# A minibinder against a JAB1/MPN/MOV34 metalloenzyme domain

Target, a JAB1/MPN/MOV34 domain-containing protein from an Acidobacteriota bacterium: MRQEVIVEVIAHAKREIPNECCGLLLGFSDDIDEAYPARNVSASATRFLIDPADHFDAIRHARASGRSVRGAYHSHPRGPSAPSETDAAAMTDPTLLHLIVSLQDAEPRISLFEWARGNFVAVDLVPEP

Starting design, an 88-residue minibinder: MLEIWRILKKLVAKEHPELSKKYEVDSVDDIVSPFAAMVQFVRNGDPFSEEKREENLEILEDLIELFKKHGEDDYAKEAEAVLKKLQQ

The site centers on a target helix carrying Pro52, His55, Phe56, Ile59, Arg60 and Arg63. It is flanked by loop residues from Arg39 to Asp51 and by the stretch from Ala89 to Pro94, near Trp115.

All structures and binding effects here are computed, and none is measured. Each mutant is built on and compared with the current lead, initially the starting design. Mutations always refer to the binder.

## Along the target's central helix

Ser33Ala, in helix 3, is predicted to be tolerated. The serine's hydrogen bond to target Asp93 disappears, and alanine only grazes target His55. The binder's N-terminus meanwhile gains backbone hydrogen bonds to target Ala89 and Met91. The serine's bond appears dispensable, but the lead is unchanged.

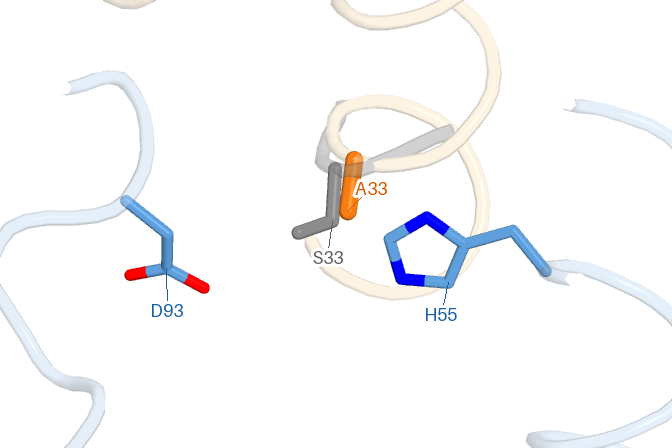
Ser33Ala with target His55 and Asp93; in all close-ups the old side chain is gray, the new one orange and target residues blue. In every panel, a dashed line is a polar contact in that particular model; the description keeps to bonds found in a majority of the models.

Pro34Ile with Ile59Ser, in helices 3 and 4, is strongly disfavored by the calculation. Ile34 keeps proline's contacts with target His55, Phe56 and Ile59 and adds Pro52. Ser59, however, hardly reaches Phe56, whereas the isoleucine covered target Pro52, Ala53 and Phe56. Binder Ile31 and Phe35 also leave Phe56. Poorer coverage of this hydrophobic patch is a likely cause, though the mutations cannot be separated.

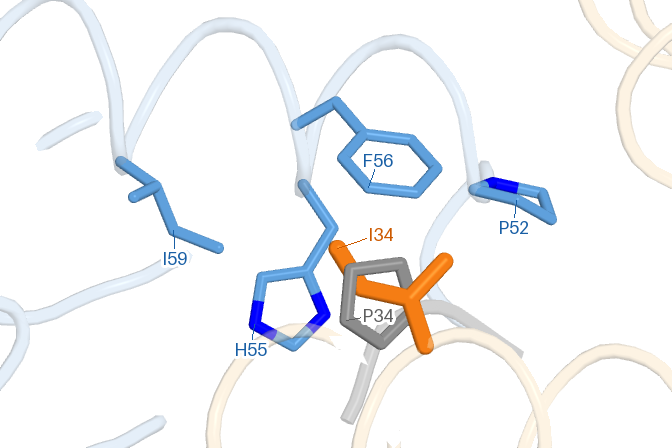
Pro34Ile with target Pro52, His55, Phe56 and Ile59.

The Pro34Ile, Glu55His mutant is expected to be a much weaker binder. In helix 4, histidine removes a like-charge approach to target Asp57 and rests on target Ala53, which looks harmless. Ile34 retains proline's partners, but binder Ile31 and Phe35 again lose Phe56. The repetition suggests that the larger, branched residue at 34 unsettles its neighbors, although Pro34Ile is not tested alone.

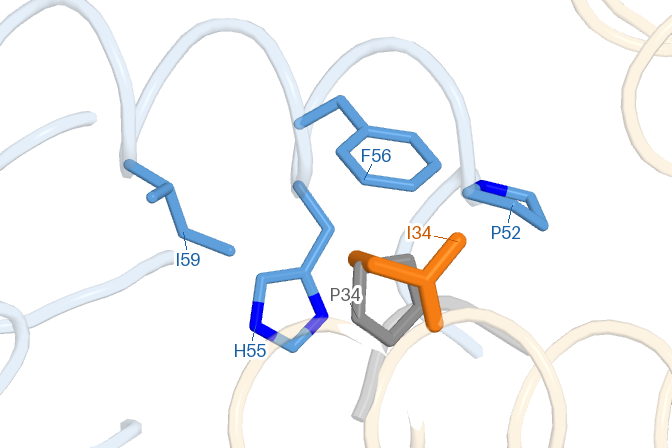
Pro34Ile, from the mutant that also carries Glu55His, with target Pro52, His55, Phe56 and Ile59.

## Around target Thr92 and the Val41 loop

The calculation disfavors Ala36Tyr, in helix 3. Tyrosine sits against target Thr92 as alanine did, gaining no partner, while binder Leu2 loses target Pro94. The ring may be too large for this spot.

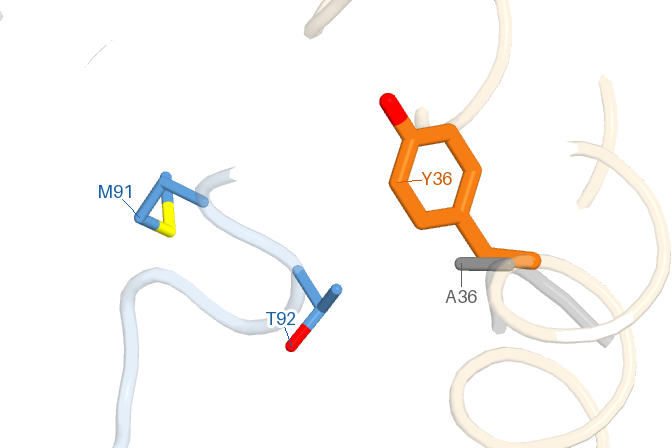
Ala36Tyr with target Met91 and Thr92.

Met1Ile with Ile59Val is predicted to be damaging. At the N-terminus, isoleucine settles on target Met91, which methionine only brushed. The shorter Val59 keeps target Phe56 but gives up Pro52 and Ala53. That lost reach is a plausible cause, though neither mutation is isolated.

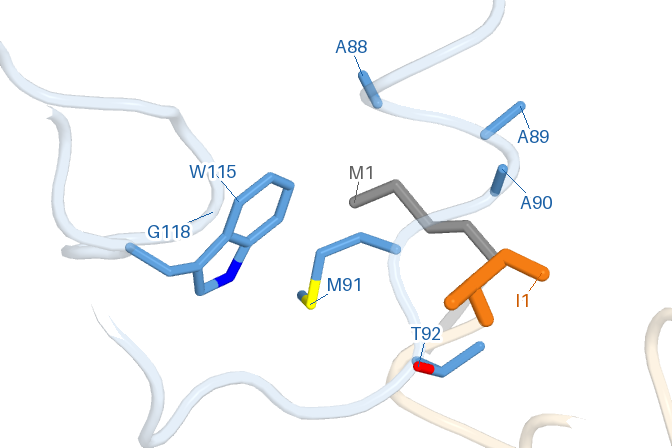
Met1Ile with target Ala88 to Thr92, Trp115 and Gly118.

Asp46Asn, in the loop after helix 3, is expected to leave binding about the same. Aspartate lay against target Val41 and Ser42, hydrogen-bonded to the Ala43 backbone and formed a salt bridge with Arg47. Asparagine simply touches Val41 and Leu49, so those polar links seem to contribute little overall. The lead keeps Asp46.

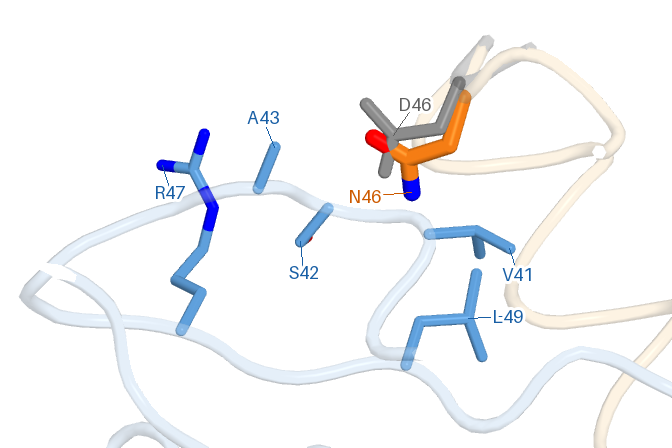
Asp46Asn with target Val41, Ser42, Ala43, Arg47 and Leu49.

Gln40Leu with Asp46Gly is favored by the calculation and becomes the current lead. In helix 3, Leu40 keeps glutamine's contacts with target Leu49 and Thr92 and adds Ala90. Gly46 gives up the aspartate's interactions and only skims target Val41. Leucine probably suits its largely nonpolar surroundings better than an amide, and glycine may let the loop relax, but the credit belongs to the pair.

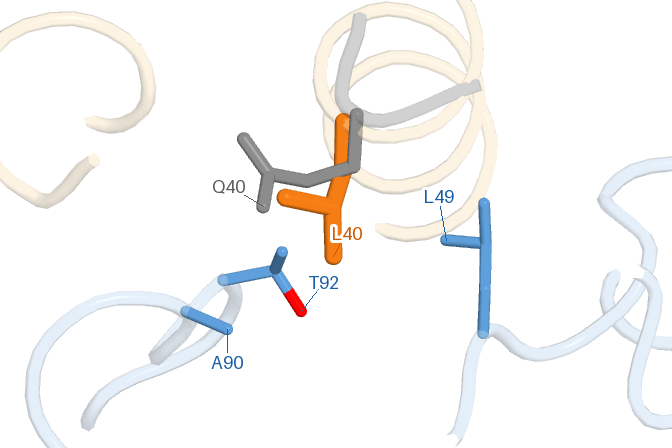
Gln40Leu with target Leu49, Ala90 and Thr92.

Leu2Val with Glu24Asp is predicted to be tolerated and is not carried forward. In helix 1, valine still meets target Met91, Pro94 and Trp115, so a smaller hydrophobic residue seems sufficient. Loop residue Asp24 lies closer against target Arg60 than glutamate did, and its backbone hydrogen-bonds to Arg63.

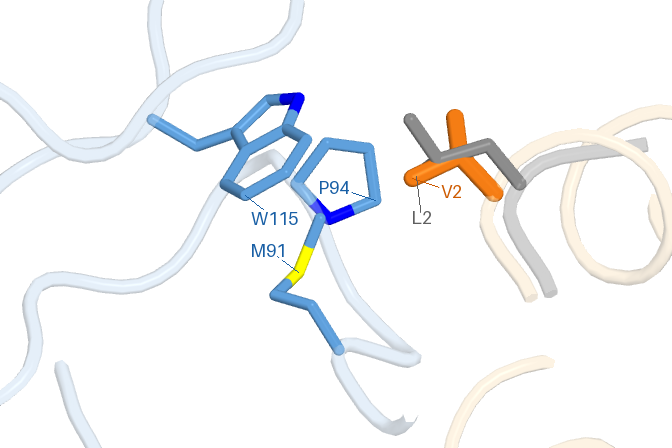
Leu2Val with target Met91, Pro94 and Trp115.

The calculation is indifferent to Ala37Gly with Leu40Val, both in helix 3, and the lead stands. Glycine loosens alanine's contact with target Pro52. Valine loses target Ala90 but holds Leu49 and Thr92, suggesting that leucine's extra reach is not essential.

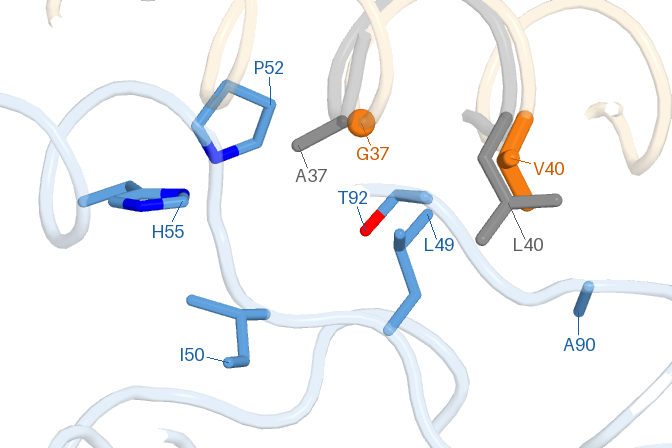
Leu40Val and Ala37Gly with target Leu49, Ile50, Pro52, His55, Ala90 and Thr92.

## The start of helix 3 and the loop before it

Ser33Tyr is expected to give a weaker binder. Tyrosine trades serine's hydrogen bond to target Asp93 for packing against that residue and a hydrogen bond to target Thr95. Alanine lost the same bond without a predicted cost, so the ring's bulk is the likelier problem.

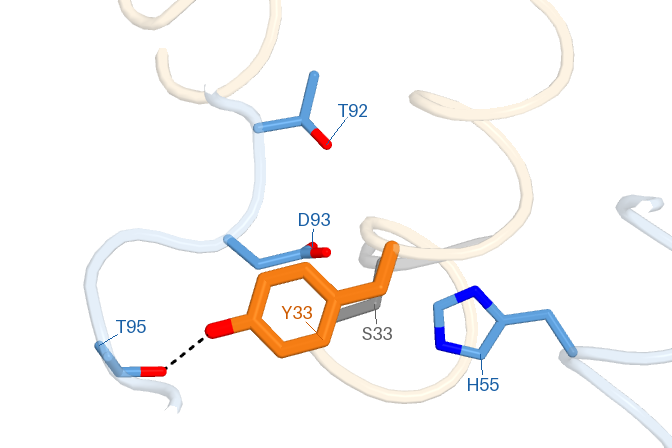
Ser33Tyr with target His55, Thr92, Asp93 and Thr95.

Pro34Asp is predicted to be severely damaging. Aspartate stays against target His55 and Phe56 and hydrogen-bonds to the Phe56 backbone, but loses target Ile59. Binder Ile31 leaves Phe56, and binder Asp26 loses its salt bridge with target Arg63. A charge is probably costly in this hydrophobic patch. Since the mutants with nonpolar isoleucine also fare badly, proline's compact shape and fixed backbone likely matter too.

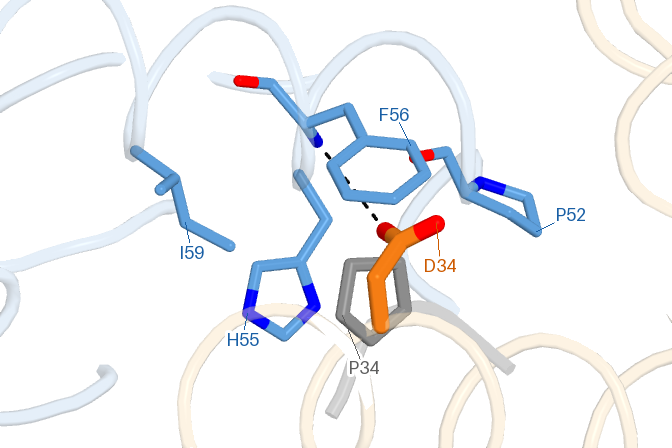
Pro34Asp with target Pro52, His55, Phe56 and Ile59.

Asp30Asn with Ile31Val, in helix 3, is neutral in the calculation and is not kept. Asn30 still touches target Ile59, but the salt bridges from binder Asp30 and Asp26 to target Arg63 both vanish. Val31 draws back from target Phe56 while binder Val25 gains contact with it, perhaps compensating. The salt bridges appear optional.

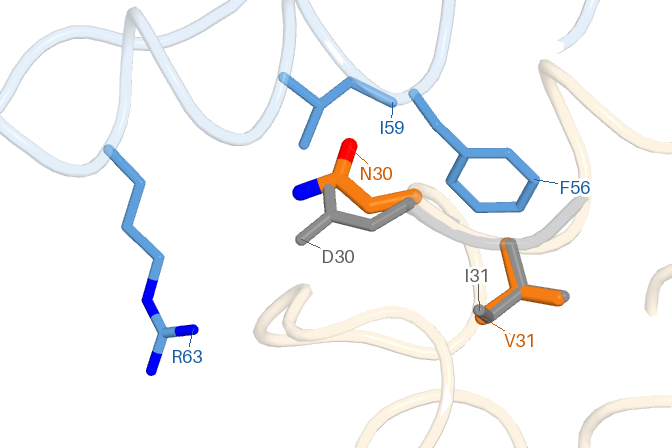
Asp30Asn and Ile31Val with target Phe56, Ile59 and Arg63.

Glu24Lys is predicted to be tolerated, leaving the lead unchanged. Glutamate made only glancing contact with target Arg60, and Lys24 hydrogen-bonds to target Arg63 through its backbone. That bond needs no particular side chain, which may explain why both aspartate and lysine fit here.

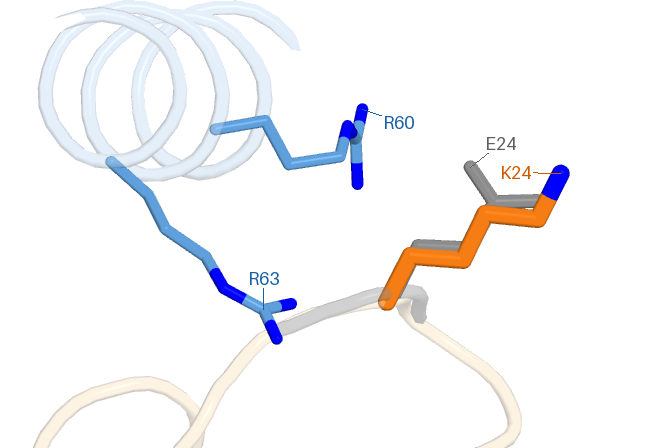
Glu24Lys with target Arg60 and Arg63.

## The flanks near target Asp93 and Asp51

Trp5Asn with Gly46Phe is disfavored by the calculation. In helix 1, tryptophan covered target Asp93 and Pro94, whereas asparagine touches Thr92 and hydrogen-bonds to its backbone. Phe46 adds packing on target Val41, Ser42 and Arg47, where glycine offered almost none. Either losing the broad indole surface or constraining the loop could be responsible.

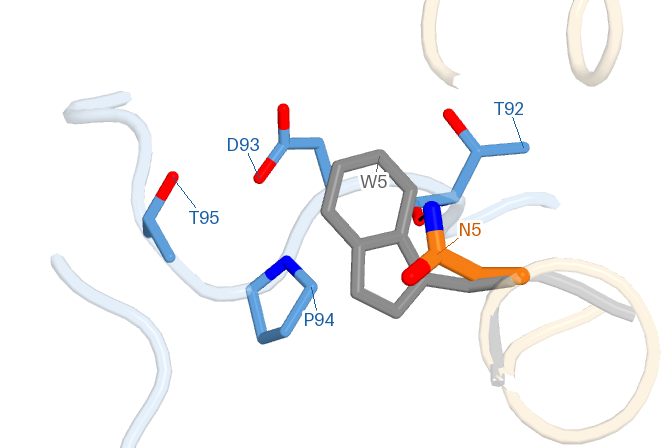
Trp5Asn with target Thr92, Asp93, Pro94 and Thr95.

Asp26Val with Ser33Gln is expected to bind about as well as the lead, which is retained. Val26 remains against target Arg63 without the salt bridge. Gln33 preserves serine's hydrogen bond to target Asp93 and also bonds to and packs against His55. A flexible side chain apparently fits where the rigid tyrosine ring does not.

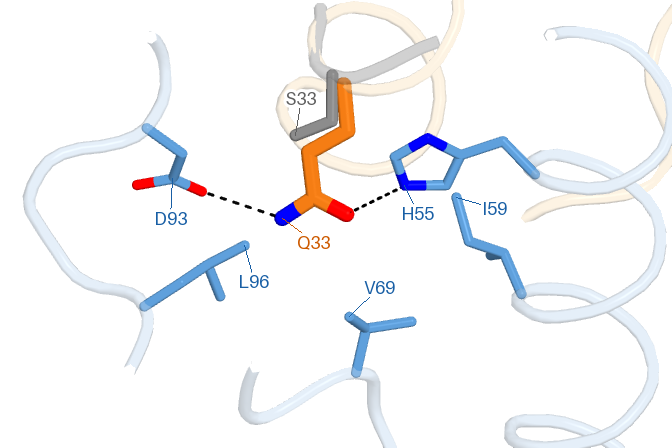
Ser33Gln with target His55, Ile59, Val69, Asp93 and Leu96.

Lys52Thr, in the loop before helix 4, is predicted to be advantageous and becomes the current lead. Lysine formed salt bridges with target Asp54 and Asp57, but also placed its positive charge near target Arg39. Threonine keeps the contact with target Ala53, nestles against Arg39 and Asp51, and hydrogen-bonds to Asp51. Relief of repulsion and a closer fit probably outweigh the lost salt bridges.

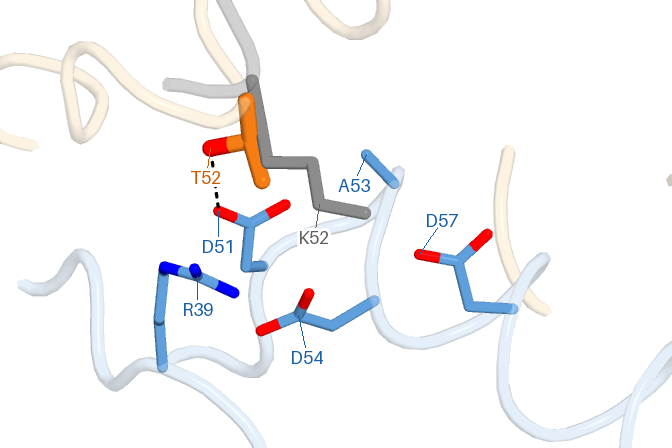
Lys52Thr with target Arg39, Asp51, Ala53, Asp54 and Asp57.

## The resulting design

The best design carries Gln40Leu, Asp46Gly and Lys52Thr. It is expected to be a much stronger binder than the starting design, and its interface is modelled with confidence.

Final sequence: MLEIWRILKKLVAKEHPELSKKYEVDSVDDIVSPFAAMVLFVRNGGPFSEETREENLEILEDLIELFKKHGEDDYAKEAEAVLKKLQQ

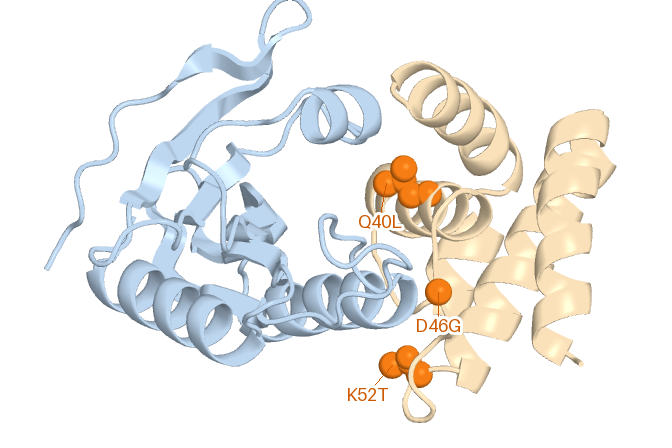
The whole final complex, with the target pale blue, the binder pale orange and side chains that differ from the start as orange spheres.

## What this target wants

The predictions favor close nonpolar coverage of target Pro52, His55, Phe56 and Ile59. Binder Pro34 is the clearest requirement, supported by Ile31, Phe35 and Ile59. Mutants that shorten binder Ile59 are disfavored, though each carries another mutation.

Around target Leu49 and Ala90 to Pro94, the calculation accepts leucine or valine at binder positions 2 and 40. It prefers Ala36 to tyrosine, and Trp5 is probably worth keeping. Position 33 takes serine, alanine or glutamine.

In the binder's loops, the predictions favor a short, uncharged hydrogen-bonding residue at 52, and glycine at 46 when paired with Leu40. Salt bridges to target Arg47, Asp54, Asp57 and Arg63 appear expendable. They argue against replacing Pro34, placing bulky rings at 33 or 36, and bringing a positive charge near target Arg39.